Substitutions in a minibinder against an RNase H type-1 domain-containing protein

The target, an RNase H type-1 domain-containing protein from Plakobranchidae (possibly one domain of it): MLVRERPIVTVKTDASGSAWGAVLNGVTTHGMWSDEERKEHINVLELKAALFGTQSLRREFLNCHIRIELDNTTAVACINNMGGTHPLSCNTITRELLLWCKARHIWLSACHIPGVDNSTADRHSRKH

The starting binder, 80 residues long: SRAEDKYWLKYAQNKYNMHKFFKKEEGVDDKELKATLKDLKKQIKALKKKFKNGEPVEDEAVAVANELDAAFDELDALAA

Computed backbone of the complex, before any changes:
């Protein structure tokens, strides 16, 4: 359950089989998966996109609430349950993101958005 | 604040739940780790009671979260 005593910073992320993308307030970033990463399950890649996107959009986010919006309900649940009962590969990535946030006094949450509402994060995946 | 207390209490509770699940799934049966988790569970329960009574718990909840994060490194090593 979200408690809204902090300013919210929304990061939208997405993962394809080849790449990841992220956007915050119109500022975008992206990267390509390595050959090893491309072999991973899409749920793992979605969580990696959330991790890399949040870290790469390098703002001094202290005492804020980062809300990650993505189109993968498993990744959303994993973040919101702080790993919980999800597979080890997903828990490892979620733990890294949570520790990154805790070190910075950041609240972390996730929210599902349909792919149609995540077009900026998606644009690297389709029309090359 | 009340919101900070609530967030960090939820964080500690969820981290404890993750420990219990991971320990069960990996078949870890270590006496010291079990005693540590049992103690942290009691601390979380006490903090929930304090929170319900309106007492501030943020600092204590963060301390429990830090102990849970450190204990996870030990759990992960035992599962390897």
């Amino acid at each position: 359950m979200l408690v809204r005593e902090r300013p919210i910073v929304t990061v939208k992320t997405d993962a394809s089989g080849s790449a990841w993308g992220a956007v915050l307030n119109g500022v975008t970033t992206h990267g390509m998966w390595s050959d090893e990463e491309r072999k991973e399950h899409i749920n793992v890649l979605e969580l990696k996109a959330a991790l890399f996107g949040t870290q790469s959009l390098r703002r001094e986010f202290l005492n804020c609430h980062i809300r990650i919006e993505l189109d993968n309900t498993t990744a959303v649940a994993c973040i919101n349950n702080m790993g919980g009962t999800h597979p080890l590969s997903c828990n490892t990535i979620t733990r890294e993101l949570l520790l990154w946030c805790k070190a910075r006094h950041i609240w972390l949450s996730a929210c599902h958005i349909p792919g149609v509402d995540n077009s900026t994060a998606d644009r690297h995946s389709r029309k090359h | 604040s009340r919101a900070e207390d609530k967030y960090w209490l939820k964080y500690a509770q969820n981290k404890y739940n993750m420990h219990k699940f991971f320990k069960k799934e990996e078949g870890v049966d270590d006496k010291e780790l079990k005693a540590t988790l049992k103690d942290l569970k009691k601390q979380i329960k006490a903090l929930k009671k304090k929170f319900k009574n309106g007492e501030p718990v943020e600092d204590e909840a963060v301390a429990v979260a830090n102990e849970l994060d450190a204990a996870f490194d030990e759990l992960d090593a035992l599962a390897a």

The site combined the target's nonpolar M82, L88, L98, L99 and W107 with its positively charged R6, R95 and K102. The binder met it with helices 1 and 3. All structures and outcomes were computed, and nothing was measured in a lab. Each trial was compared with its parent, the best design up to that point.

The first trial made D73Y, and with it the binder was predicted to track the parent closely. On helix 3, D73 had formed a salt bridge with target R95. Tyrosine found no steady partner and the binder docked differently, so the worth of that bridge was hard to judge. D73 stayed.

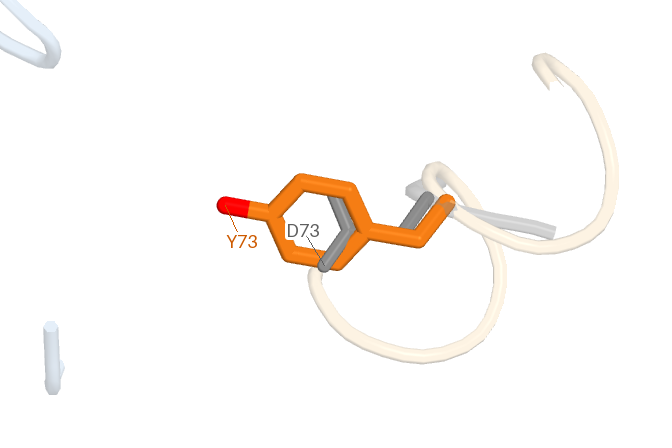
D73Y, with the old side chain gray and the new one orange; target residues, blue in close-ups, are too distant to appear here. Each close-up shows one of several predicted models, with close polar atoms joined by dashes; the description keeps to bonds found in a majority of the models.

The outcome of M18F with F21E was no real change in predicted binding. On helix 1, M18 had only grazed the target, whereas F18 lay against the target's G84, T85 and H86. Glutamate gave up F21's contact with target T85, and the binder shifted. A gain may have offset a loss, but neither substitution was kept.

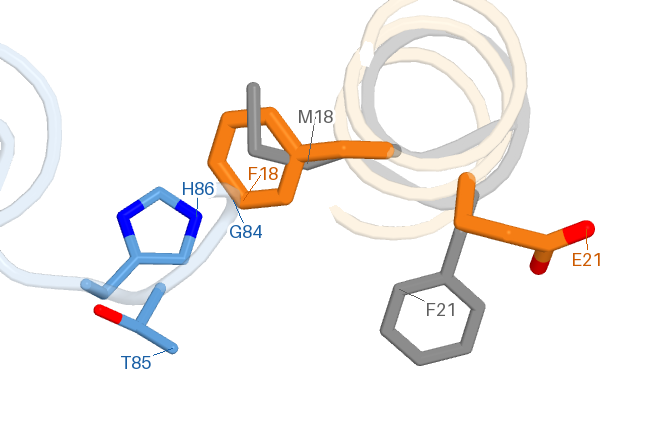
M18F and F21E beside target G84, T85 and H86.

According to the prediction, W8Y made the binder worse at holding the target. W8, on helix 1, had rested against target K102, and the variant could not be placed reliably. The smaller ring perhaps covered the lysine's hydrocarbon stem less well.

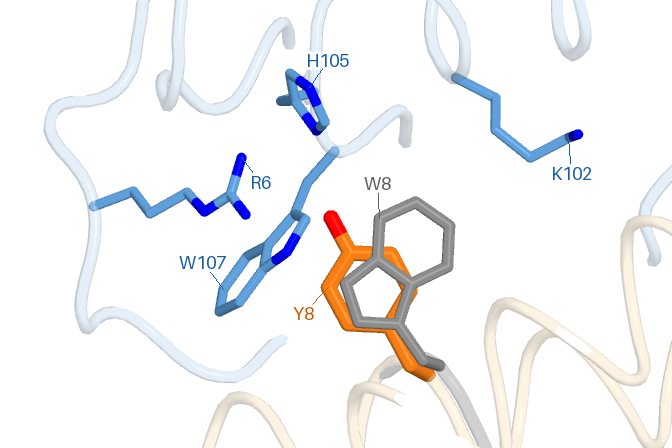
W8Y with target R6, K102, H105 and W107.

With Y11E, computed binding deteriorated relative to the parent. Y11 had reached from helix 1 to target M82, L98 and K102, and without it no dependable binding mode emerged. Although glutamate can pair with lysine, its charge probably suited this largely nonpolar patch poorly.

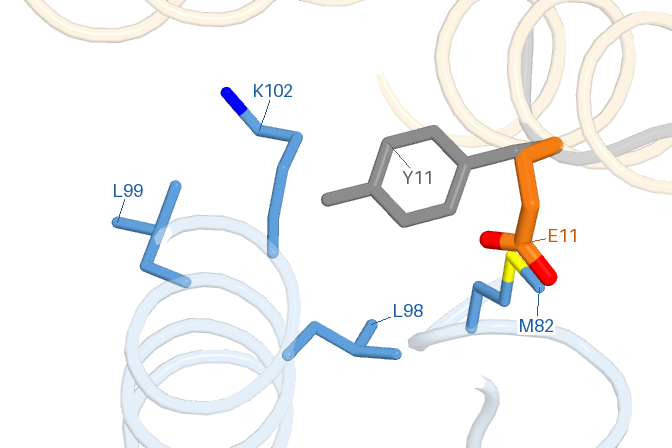
Y11E with target M82, L98, L99 and K102.

The modelled grip of the E4Y variant loosened sharply. Near the start of helix 1, E4 had made a salt bridge to target R6 while lying against target W107. Tyrosine had no charge to offer the arginine, which may be why the binder's placement became uncertain.

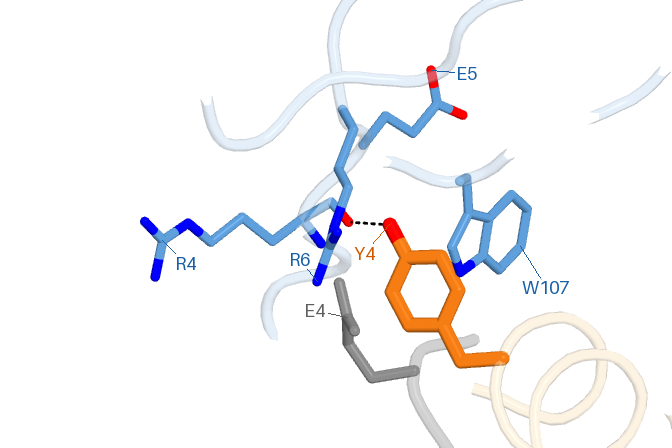
E4Y near target R4, E5, R6 and W107.

In silico, N66M with F72V lowered affinity. On helix 3, methionine traded N66's hydrogen bond to target K102 for packing against target R95 and L99, while valine lost F72's contact with that arginine. The binder also shifted. Either substitution could have been responsible, and both were dropped.

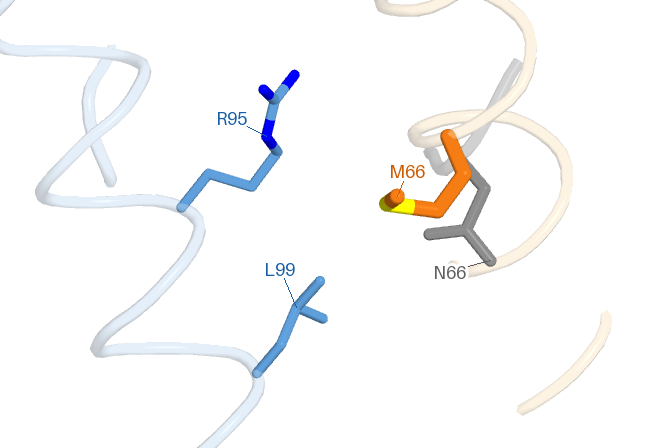
N66M beside target R95 and L99.

With F21Y included, the binder was expected to perform much like the parent. F21 had leaned on target T85, while tyrosine only brushed that loop, and binder M18 gained contact with target R95. The added hydroxyl seemed to offer little, and F21 remained.

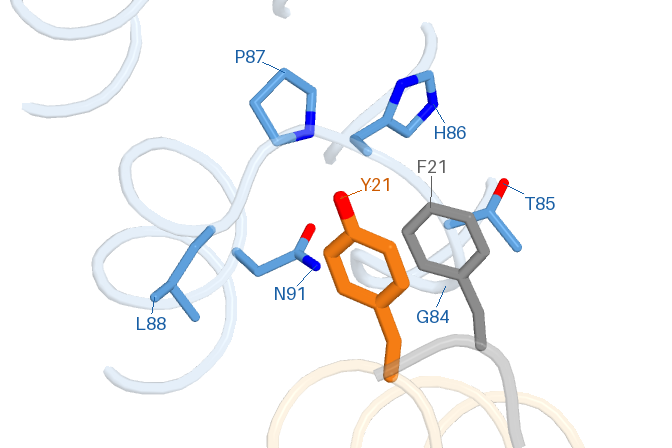
F21Y along target G84 to L88 and N91.

The outcome of N66I was a large loss of predicted binding. Isoleucine's side chain could not replace the hydrogen bond from N66 to target K102, and the model found no convincing arrangement for the pair. This suggested that the small polar side chain mattered in its own right.

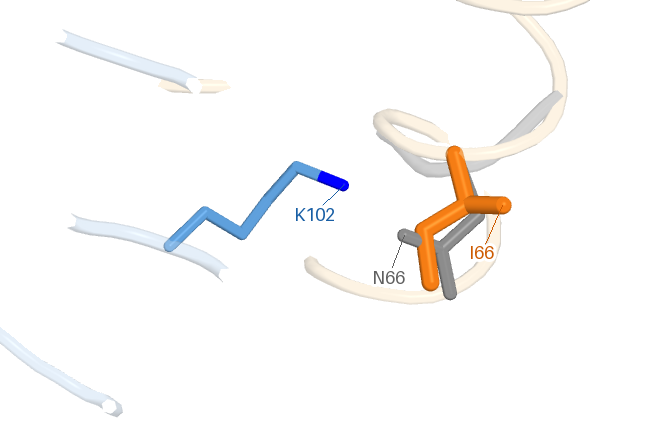
N66I beside target K102.

The prediction made F22L far worse at holding the target. F22, on helix 1, had packed against target L88, and the variant had no well-defined position. Leucine is also hydrophobic, so the ring's size or shape may have mattered, though that contact hardly explains so large an effect.

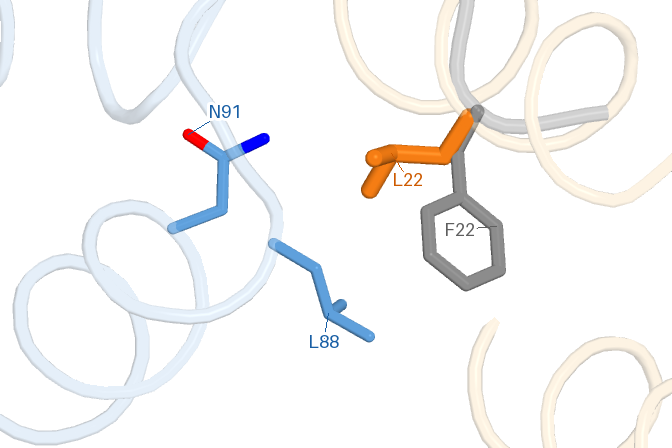
F22L with target L88 and N91.

With F72Y, predicted binding improved. Both rings lay against target R95, so the contacts did not explain the gain. One possibility is that tyrosine kept a flat face for the arginine while its hydroxyl better suited the polar surroundings. This variant became the parent.

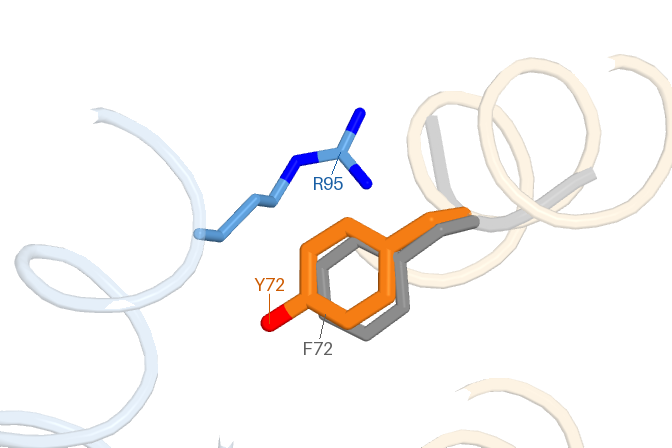
F72Y beside target R95.

The modelled grip tightened with K15Y and A65L together. On helix 1, K15 had held a positive charge near target R95, whereas tyrosine packed against that arginine and hydrogen-bonded to it. On helix 3, leucine reached target K102, where alanine had made no lasting contact. Binder W8 also gained target W107, although binder D69 lost contacts with target R95 and L99. Relief of repulsion and extra packing were both plausible causes, and both substitutions were carried forward.

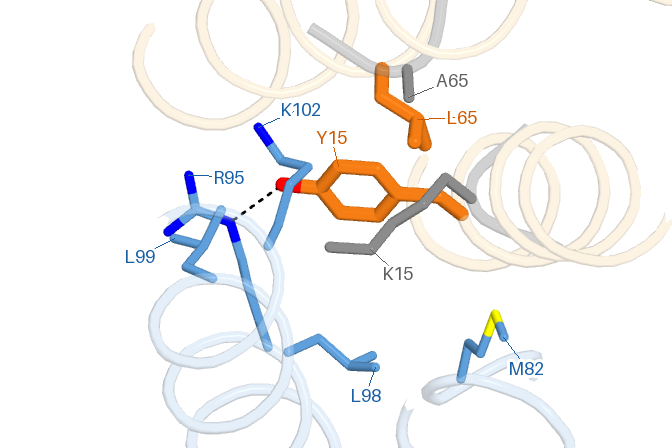
K15Y and A65L with target M82, R95, L98, L99 and K102.

In silico, N66R lowered affinity greatly. The asparagine that hydrogen-bonded to target K102 gave way to a long, positive side chain, and the binder could no longer be placed with confidence. Repulsion may have contributed, but arginine and isoleucine shared a simpler fault, the removal of N66's amide.

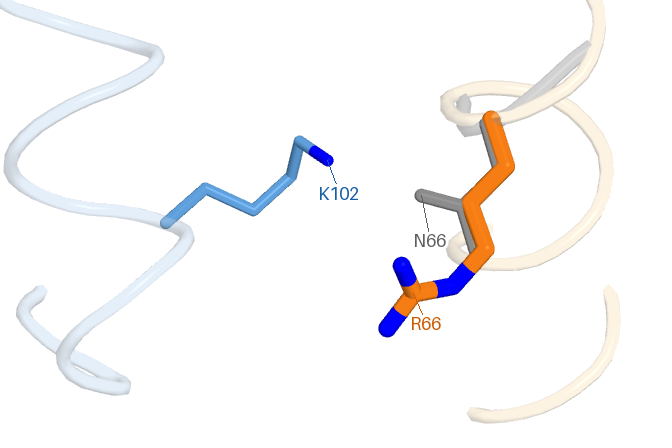
N66R beside target K102.

Carrying E4Q and D69Q, the binder was predicted to fall far short of the parent. Q4 still touched target W107 but lost E4's hydrogen bond to it and the salt bridge to target R6. On helix 3, Q69 exchanged a salt bridge with target K102 for a hydrogen bond to target T92 and contact with target R95. The binder docked differently, and this trial alone could not divide the blame.

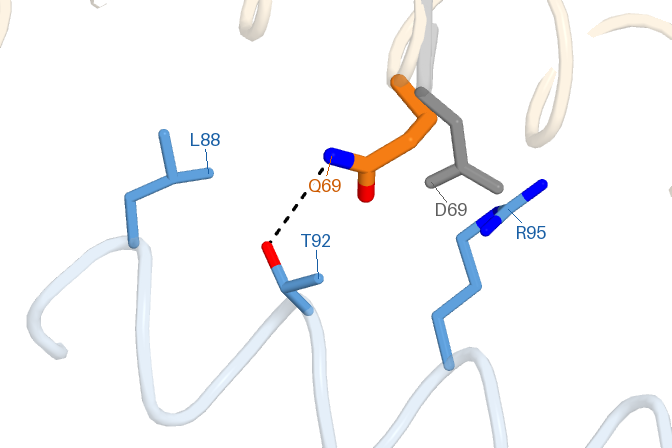
D69Q with target L88, T92 and R95.

The outcome of M18R was a steep loss of computed binding. Arginine kept methionine's contacts with target G83 and N91 but not with target R95, and binder Y15 also stopped packing there. A positive charge so close to the target's arginine was probably unfavorable.

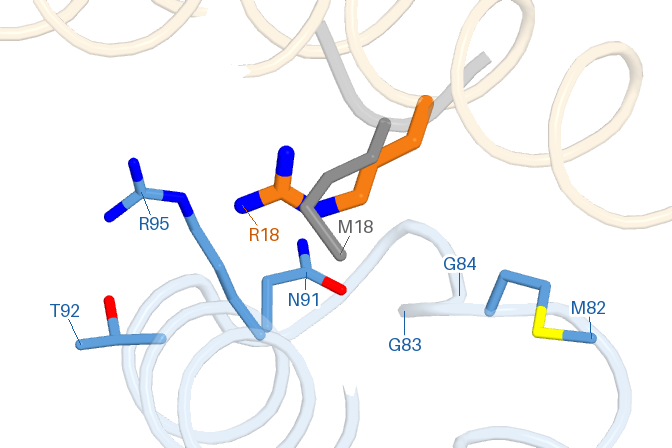
M18R among target M82, G83, G84, N91, T92 and R95.

According to the prediction, F21S left the binder about as good at holding the target. F21 had rested on target T85 and L88, while serine scarcely reached the surface. As with the earlier substitutions here, the ring appeared dispensable, but the parent was retained.

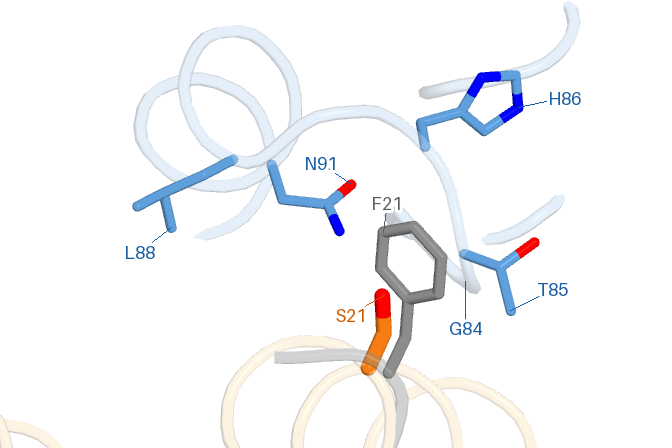
F21S near target G84, T85, H86, L88 and N91.

With E4Q alone, predicted binding deteriorated severely. Glutamine again lay against target W107 without the hydrogen bond or the salt bridge to target R6, and binder W8 lost its contact with target W107. Because glutamine is nearly the size of glutamate, the charge was the likely requirement. E4Q could therefore have sufficed for the loss seen when it was paired with D69Q.

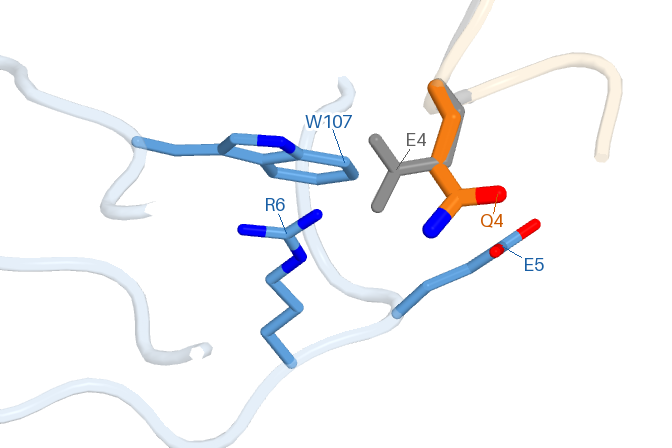
E4Q with target E5, R6 and W107.

The computed grip of the H19P variant tightened. Neither histidine nor proline made steady contact with the target, and proline usually disrupts a helix. Nearby, binder Y15 moved its packing from target R95 to target M82 and L98. Binder D69 regained its salt bridge with target R95, and binder F22 left target L88. Proline may have adjusted the course of helix 1, an indirect effect at best. This variant became the parent.

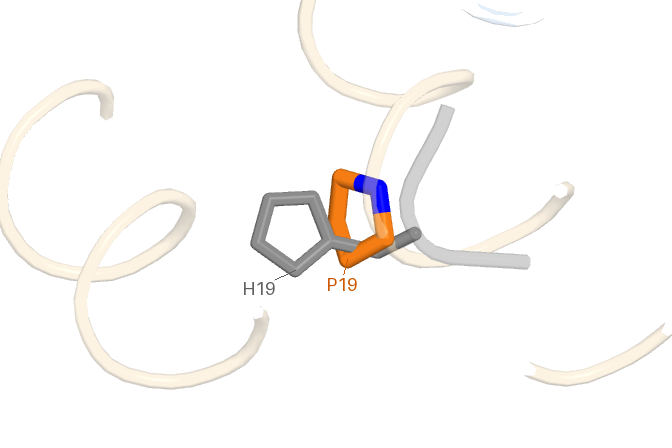
H19P, with no target residue near enough to be drawn.

In silico, Y7F with M18F cut affinity sharply. On helix 1, F7 still lay against target W107 but lacked the hydroxyl that had bonded to the backbone of target L108. F18 spread onto target M82, T94 and L98, while binder Y15 lost its contact with target M82. The missing hydrogen bond or crowding could have been at fault. M18F had been tolerated earlier, but alongside F21E and in another parent.

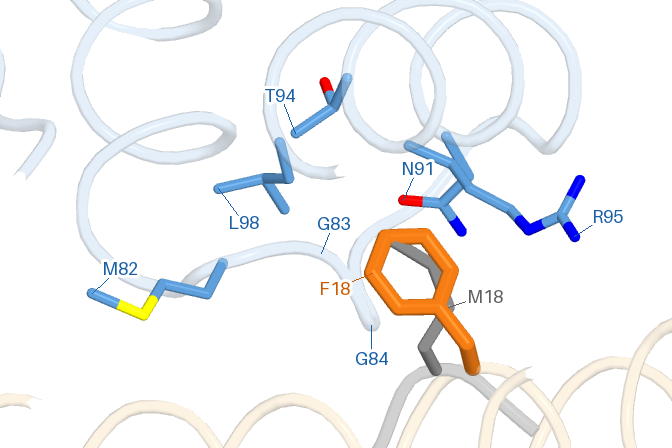
M18F among target M82, G83, G84, N91, T94, R95 and L98.

With Y72K included, the binder was predicted to underperform the parent by a wide margin. Y72 had lain against target R95, and the variant's placement was unreliable. Lysine removed the ring and probably set like charges side by side.

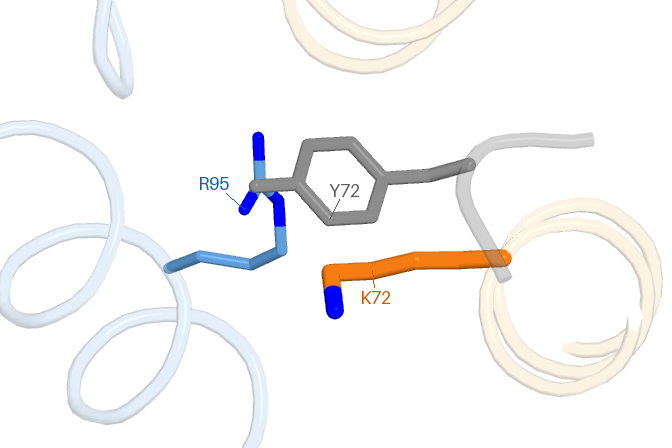
Y72K beside target R95.

The best design carried K15Y, H19P, A65L and F72Y and was predicted to bind far better than the start, with a confidently modelled interface: SRAEDKYWLKYAQNYYNMPKFFKKEEGVDDKELKATLKDLKKQIKALKKKFKNGEPVEDEAVAVLNELDAAYDELDALAA

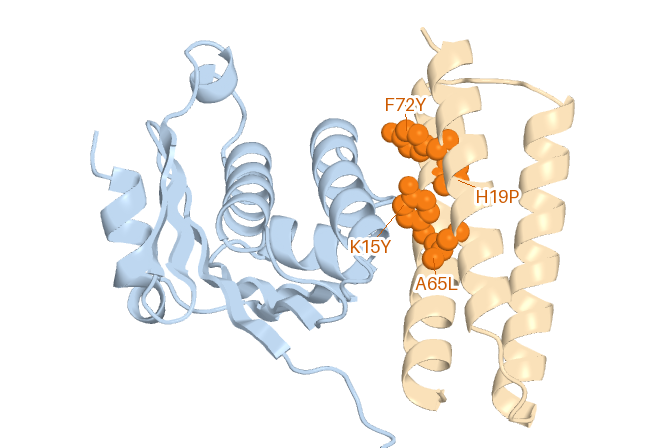
The final complex, with the target pale blue, the binder pale orange and the side chains that differ from the start as orange spheres.

On binder helix 1, the predictions favored a negative charge at position 4 for target R6, and the aromatic W8, Y11 and Y15 across target M82, L98, K102 and W107. They also supported keeping Y7, with its bond to the target backbone, and the flexible, uncharged M18. Position 22 preferred phenylalanine to leucine when tested, position 21 tolerated varied side chains, and P19 seemed to help indirectly.

On binder helix 3, they favored asparagine at 66 for target K102 and an aromatic ring at 72, preferably tyrosine, for target R95. The best design also set L65 against that lysine and the acidic D69 and D73 against that arginine, though D73 was replaceable, and L65 and Y15 were tested only together. The main things to avoid were positive charges facing target R95 or K102, a charge in place of binder Y11, and the loss of the polar contacts made by binder E4 and N66.